Mutating a nanobody against a CHRD domain-containing protein

The target is a CHRD domain-containing protein from Burkholderiales.

Target sequence: MLTACSGGGALSSNTLTASLNGAQEIPPNASAATANGMATVDMATQVLTATVTSTGMAGTAAHIHNGAPGTNGPVVFPLTETPAGSGRWSTTVTLSGEELHLLQSGNYYFNIHSLIFPNGEIRGQIMARQPTRGGY

Starting nanobody: EVQLQESGGGLVQAGGSLRLSCAASGRGFSIRVAGWFRQAPGKEREFVAEINPSGSRSYYADSVKGRFTISRDNAKNTVYLQMNSLKPEDTAVYYCAAPQSSISGLIYWGQGTQVTVSS

The two are predicted to dock like this:
């Protein structure tokens, strides 16, 4: 009865990433723009901090959407570009239990819109990383 | 109410130059990303150029690259398109476009200004 009662749950599961490109849009496009996204959830507070950094485009808006790969879905959270024109988009929001579940199951994606592609120029699913210490 | 108003169009001979302006009016509205689009008779509206909010980055359609330059003066809430080495194929109505906000996907469009390039 040594304590397996550590308070350490799934500590490594609170970081998610995304790689955004035009090939993931629905329908796909040939944009050369790309972005990297990161979503970090504080599991004690359920606060999500999400950031996306883009290159090769002038984005008009950016969002987190609810949709499985290969589908289009509604906006869930808007992101703010700071400074304006920088290509650096972010948001901080407290997630509900349902929103946390959707995020962790790969159903949320980042999308960045433009004048050329008002429905989205580049997109990437937000995916959890494999734990490195316990997985192999 | 926000309005985008283009000006500077007209008739010009091939090889000539024109400078288009797009001014925004309306309480509290500042142009962020801005773009120029054009539509020739019987054709779809097509992208010409766009510029990011600071003016530090610009993007062009291949058909105008090297001949057209987009720029901005944020103090005047105005975007410009310098059009050099004009060709008859550049004949179109030119429209200014800018997003309504950073949250929605909605776009303000100007009324358009005619550019006619004669050979």
């Amino acid at each position: 009865m040594l304590t397996a009662c550590s308070g350490g749950g799934a500590l490594s599961s609170n970081t998610l990433t995304a790689s955004l490109n035009g090939a993931q849009e629905i329908p796909p496009n040939a944009s050369a723009a790309t972005a990297n996204g990161m979503a970090t959830v504080d599991m004690a507070t359920q606060v999500l901090t999400a950031t996306v950094t883009s290159t090769g485009m002038a984005g008009t808006a950016a969002h987190i959407h609810n949709g499985a790969p290969g589908t289009n879905g509604p906006v869930v959270f808007p992101l703010t570009e700071t400074p304006a024109g920088s290509g650096r988009w972010s948001t901080t929001v407290t997630l509900s239990g349902e929103e946390l579940h959707l995020l962790q199951s790969g159903n949320y994606y980042f999308n960045i819109h433009s004048l050329i592609f008002p429905n989205g120029e580049i997109r990437g699913q937000i995916m959890a990383r494999q734990p490195t210490r316990g997985g192999y | 109410e926000v309005q985008l108003q283009e000006s500077g169009g007209g008739l010009v001979q091939a090889g000539g130059s024109l400078r288009l302006s797009c001014a925004a009016s309306g309480r509290g509205f500042s142009i962020r990303v801005a773009g120029w689009f054009r539509q020739a008779p019987g054709k779809e509206r097509e992208f010409v150029a766009e510029i990011n909010p600071s003016g530090s980055r610009s993007y062009y359609a291949d058909s105008v690259k090297g001949r057209f330059t987009i720029s901005r003066d944020n103090a005047k809430n105005t975007v410009y398109l310098q059009m050099n080495s004009l060709k008859p194929e550049d004949t179109a109505v030119y429209y200014c476009a800018a997003p309504q906000s950073s949250i929605s996907g909605l776009i303000y469009w100007g009324q358009g200004t005619q550019v006619t390039v004669s050979s």

Every structure and binding outcome here comes from prediction, and none has been measured.

The first variant puts proline in place of Gly35 in CDR1 and isoleucine in place of Pro99 in CDR3 (numbering is sequential along each chain). Gly35 grazes target Leu115, and Pro99 rests on target Thr60. Computed binding goes down sharply, and no reliable complex is predicted. Proline may distort the backbone or isoleucine may crowd Thr60, but their effects cannot be separated.

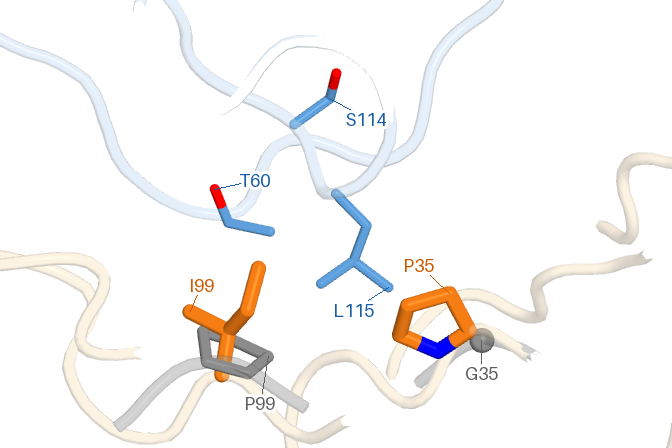
The mutations at 35 and 99 are overlaid on the earlier pose, with old side chains gray, new ones orange, and target Thr60, Ser114 and Leu115 blue. Throughout, dashed lines are the polar contacts of just the one model drawn; the text follows the consensus of the predictions, so the two can differ.

Working again from the starting design, methionine goes in place of Ala97, a CDR3 residue in faint contact with target Leu115. This is predicted to be severely damaging. The nanobody has no dependable placement, perhaps because a long side chain takes up room that Leu115 needs.

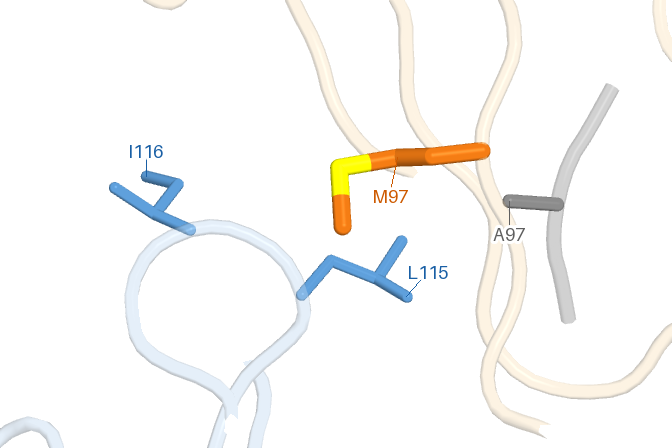
Methionine in place of Ala97 is shown with target Leu115 and Ile116.

Next comes lysine in place of Ala98, which also brushes target Leu115. The variant is predicted to bind far worse than the starting design. Its binding mode is uncertain, though a long, charged side chain plausibly fits poorly near this nonpolar contact.

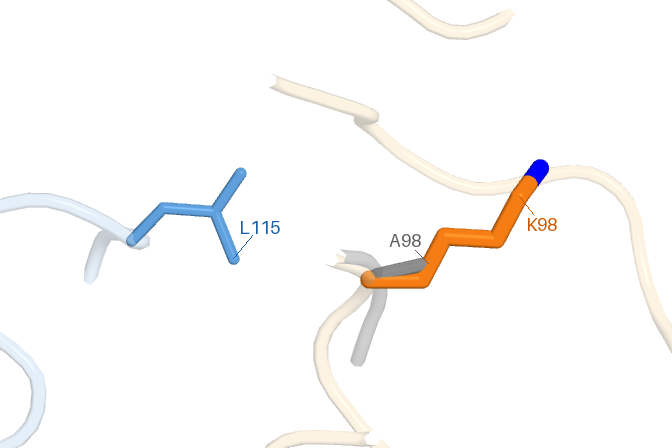
Lysine in place of Ala98 is overlaid on the earlier pose with target Leu115.

In CDR2, tyrosine goes in place of Asn52, which hydrogen-bonds to the backbone of target Gly85. Computed binding is essentially unchanged, and asparagine stays. The tyrosine bonds instead to the backbone of target Met57 and lies against Met57 and Ala58, while binder Tyr59 loses Ala58. The gains and losses seem to cancel.

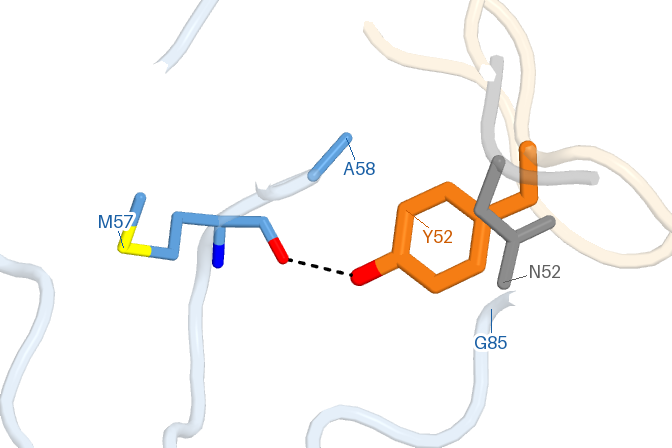
Tyrosine in place of Asn52 is shown with target Met57, Ala58 and Gly85.

Isoleucine in place of Ala34 is paired with glutamine in place of Tyr59. Ala34 just reaches target Leu115, while Tyr59 covers target Gly56, Met57 and Ala58 and hydrogen-bonds to the Met57 backbone. The pair is predicted to diminish binding greatly. No convincing complex emerges, which could reflect extra bulk at 34, the missing aromatic ring, or both.

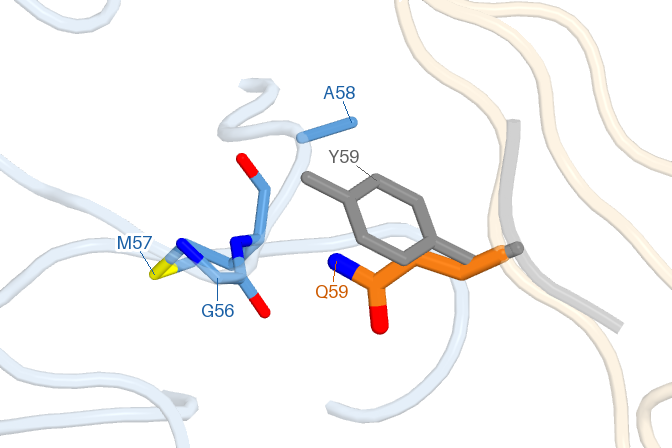
Glutamine in place of Tyr59 is shown with target Gly56, Met57 and Ala58.

Alanine goes in place of Arg32, a CDR1 residue hydrogen-bonded to the backbone of target Thr60. Computed binding goes down. Alanine makes no lasting target contact, and the lost hydrogen bond is the likely cost.

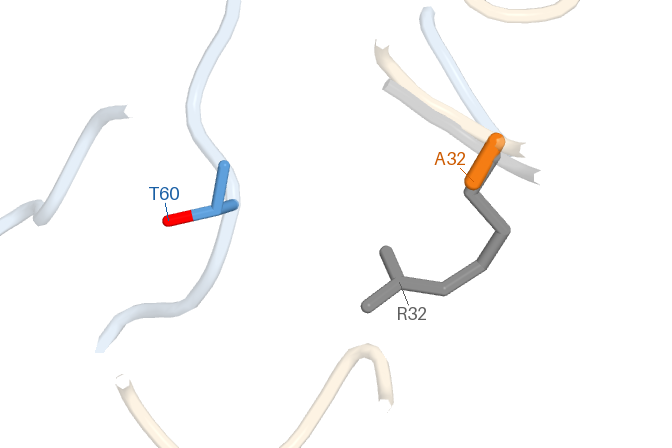
Alanine in place of Arg32 is shown with target Thr60.

Serine in place of Ala34 changes the residue at the edge of target Leu115, this time alone. The variant is far inferior by the score, with no trustworthy bound arrangement. So light a contact does not explain the drop, though the hydroxyl may disturb the nanobody's own packing.

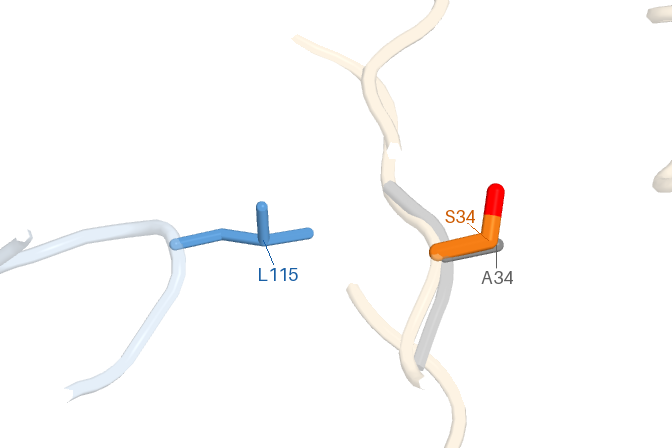
Serine in place of Ala34 is shown with target Leu115.

In CDR3, leucine goes in place of Ile103, whose backbone hydrogen-bonds to target His63. The mutation is predicted to be tolerated without a gain, so the starting design remains the best design so far. Leucine adds contact with target Pro78 and keeps the bond, presumably because that depends on the main chain.

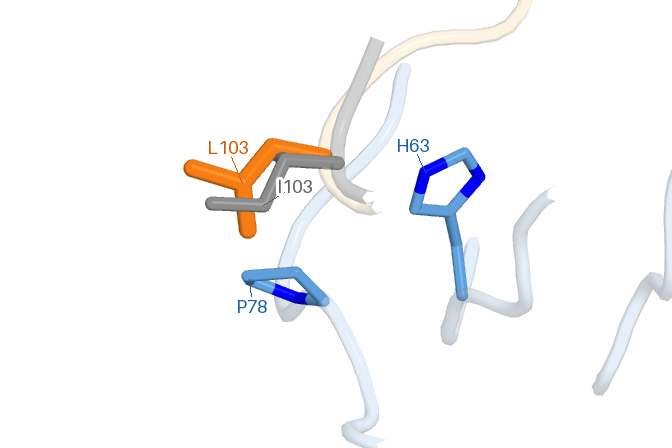
Leucine in place of Ile103 is shown with target His63 and Pro78.

Phenylalanine goes in place of Ile107, a CDR3 residue nestled against target Leu115. Computed binding goes down steeply, and the nanobody cannot be placed with confidence. Both side chains are hydrophobic, so the ring's size or shape is the probable difficulty.

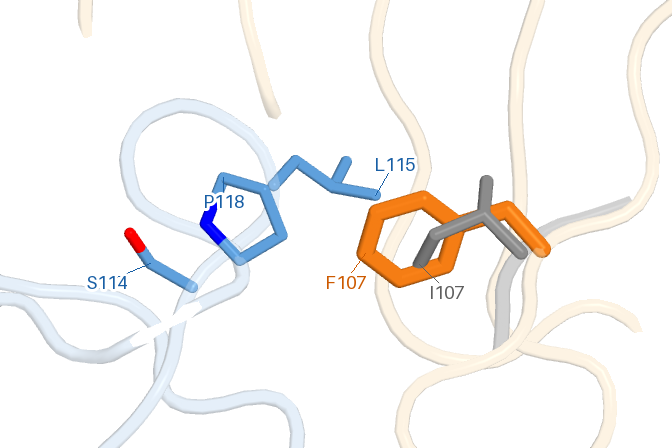
Phenylalanine in place of Ile107 is shown with target Ser114, Leu115 and Pro118.

In CDR2, phenylalanine goes in place of Arg57, which has no consistent contact with the target. This is predicted to boost binding, and the variant becomes the best design so far. The ring lies on target Gly56, Met57 and Ala58. Binder Tyr59 gives up its packing there and, along with binder Glu50, now meets target Ile116. A flat ring probably suits the exposed loop, and the rearrangement may bury more nonpolar surface.

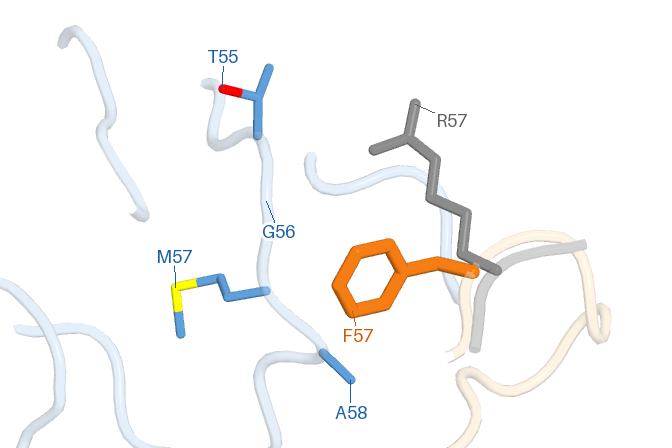
Phenylalanine in place of Arg57 is shown with target Thr55, Gly56, Met57 and Ala58.

On this design, arginine returns in place of Phe57, together with aspartate in place of Ile103. Phe57 covers target residues 56 to 58, while Ile103 bonds to target His63 and here also touches Pro78. The variant is predicted to bind much worse and is dropped. Arginine only skims target Gly85 and Ser86, and the new Ile116 contacts vanish as binder Tyr59 returns to the loop. Aspartate lacks the hydrogen bond and merely grazes target Ala61, His63 and Pro78. Its charge may add to the cost of losing the ring, although it is not tested alone.

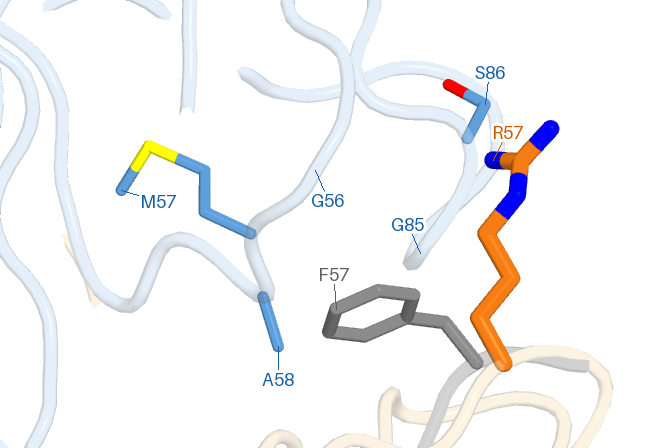
Arginine in place of Phe57 is shown with target Gly56, Met57, Ala58, Gly85 and Ser86.

Leucine in place of Ile51 comes with threonine in place of Ile103. Ile51, in CDR2, has no stable target contact, whereas Ile103 engages target His63 and Pro78. Computed binding goes up, and both mutations are carried forward with Phe57. Threonine preserves both contacts, leucine lightly touches target Ala58, and binder Asn52 now leans on Ala58 too. A subtle shift in CDR2 may be responsible, but this variant alone cannot assign the credit.

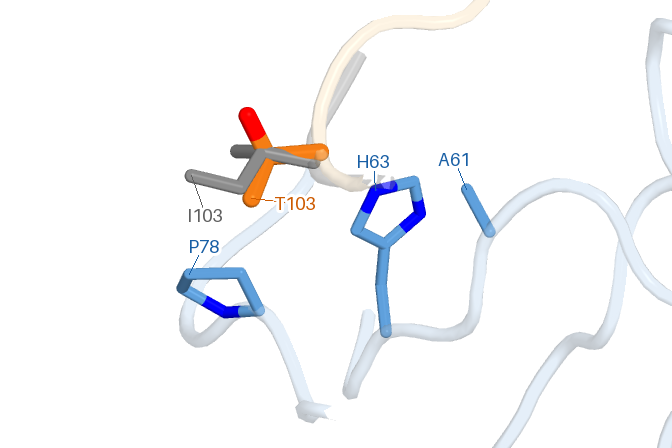
Threonine in place of Ile103 is shown with target Ala61, His63 and Pro78.

Isoleucine then goes back in place of Thr103, the partner of target His63 and Pro78. Computed binding holds about level, and threonine stays. Isoleucine makes the same contacts, and the similar outcome suggests that Leu51 supplies most of the preceding gain.

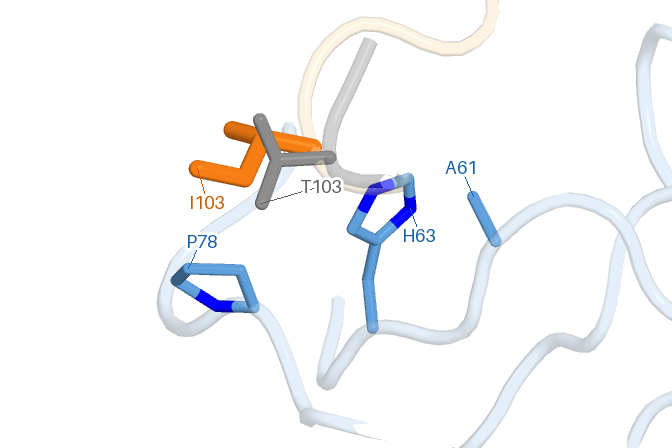
Isoleucine in place of Thr103 is shown with target Ala61, His63 and Pro78.

Valine goes in place of Ile107, which sits against target Leu115. The variant is inferior by the score to the best design so far. Valine still contacts Leu115, but binder Asn52 loses its packing with target Ala58. Since both a smaller and a larger residue fare worse, position 107 appears to need a close fit.

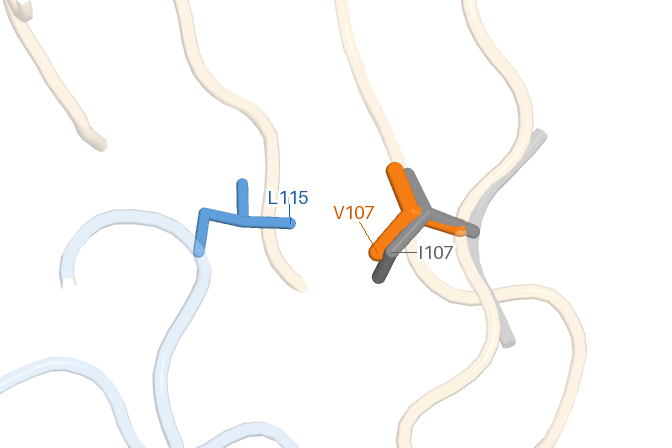
Valine in place of Ile107 is shown with target Leu115.

Glycines go in place of Ser54 and Ser102. The first serine brushes target Ala84 and Gly85, and the second target Thr60, Ala61 and Leu79. Together the mutations are predicted to be highly damaging, leaving no well-defined complex. Added flexibility in CDR2, CDR3 or both may matter more than these faint contacts.

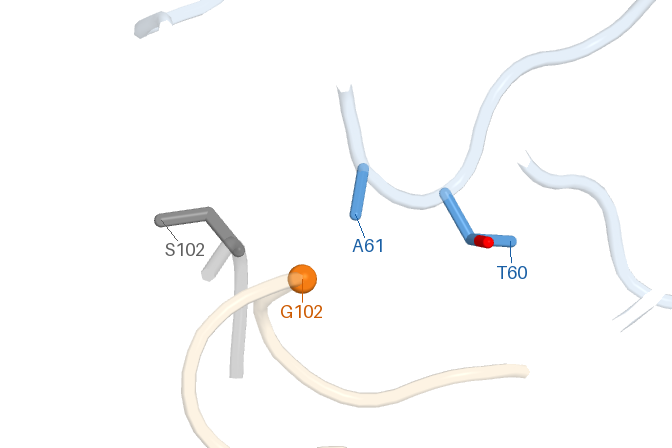
Glycine in place of Ser102 is shown with target Thr60 and Ala61.

Serine goes in place of Pro99, which rests on target Thr60. The mutation is predicted to be advantageous and joins the best design so far. Serine keeps the Thr60 contact, while binder Ala97 settles against target Leu115 and binder Ser102 against target Trp89. Removing proline's backbone constraint may let CDR3 fit more closely.

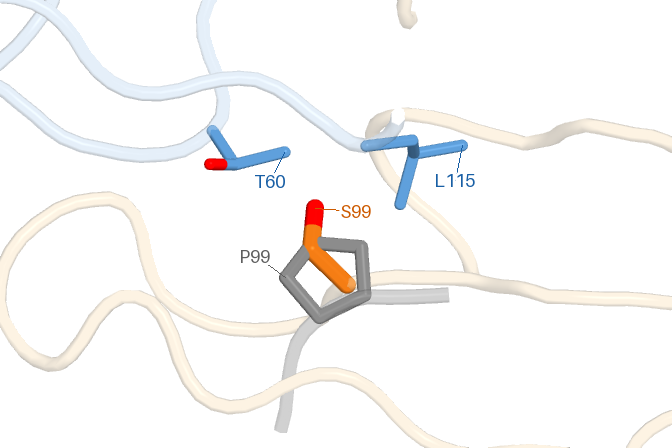
Serine in place of Pro99 is shown with target Thr60 and Leu115.

Threonine goes in place of Ser104, which only just reaches target Ala61. The variant is predicted to bind about equally well, and serine is retained. The contact remains marginal, so the added methyl group probably has little to press against.

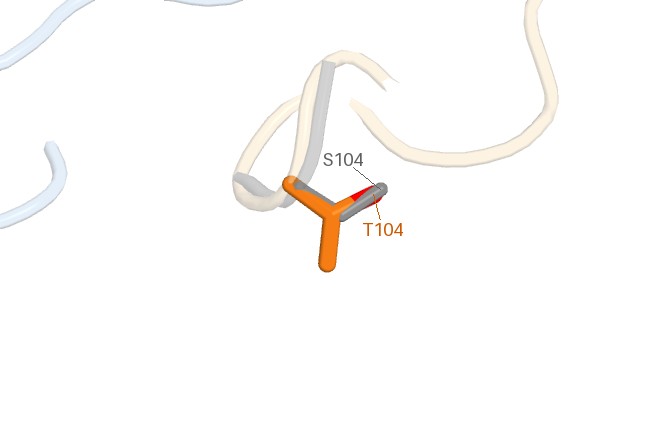
Threonine in place of Ser104 is shown with no target residue near enough to draw.

The best design overall carries Leu51, Phe57, Ser99 and Thr103. It is predicted to bind far better than the starting nanobody, with a confidently modelled interface.

Final sequence: EVQLQESGGGLVQAGGSLRLSCAASGRGFSIRVAGWFRQAPGKEREFVAELNPSGSFSYYADSVKGRFTISRDNAKNTVYLQMNSLKPEDTAVYYCAASQSSTSGLIYWGQGTQVTVSS

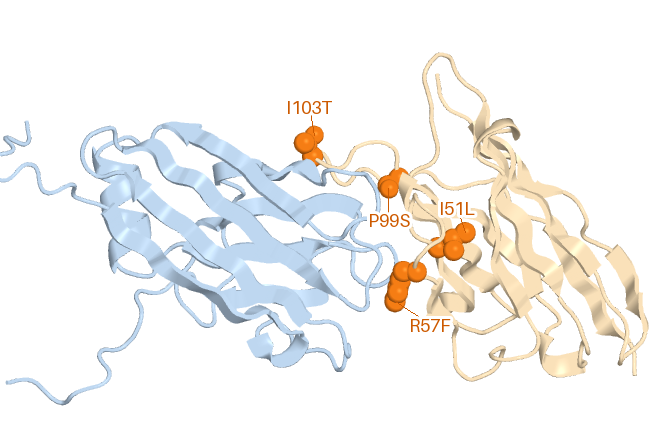
The final complex is shown with the target pale blue, the binder pale orange and the mutated side chains as orange spheres.

The predictions favor a snug, nonpolar surface around target Leu115 and Ile116. Binder Val33, Phe37, Ala97 and Ile107 meet the leucine, while Phe47, Glu50 and Tyr59 meet the isoleucine. Glu50 also lies near target Glu121, a possible repulsion that is untested. In this region the predictions prefer alanine at binder positions 34, 97 and 98 and isoleucine at 107.

In CDR2 they favor an aromatic ring at 57 over the target's Gly56 to Ala58 loop, and probably leucine at 51. Binder Arg32 is preferred to alanine and forms a salt bridge with target Glu81 in the final model. In CDR3, serine is favored over proline at 99, beside target Thr60. Position 103 accepts threonine, isoleucine or leucine, each keeping the backbone bond to target His63.

The predictions argue against longer or bulkier side chains around target Leu115, serine at binder 34 and a shorter residue at 107. Proline at 35, glutamine at 59, isoleucine at 99, aspartate at 103 and glycine at 54 or 102 also warrant caution, although each appears only alongside another mutation.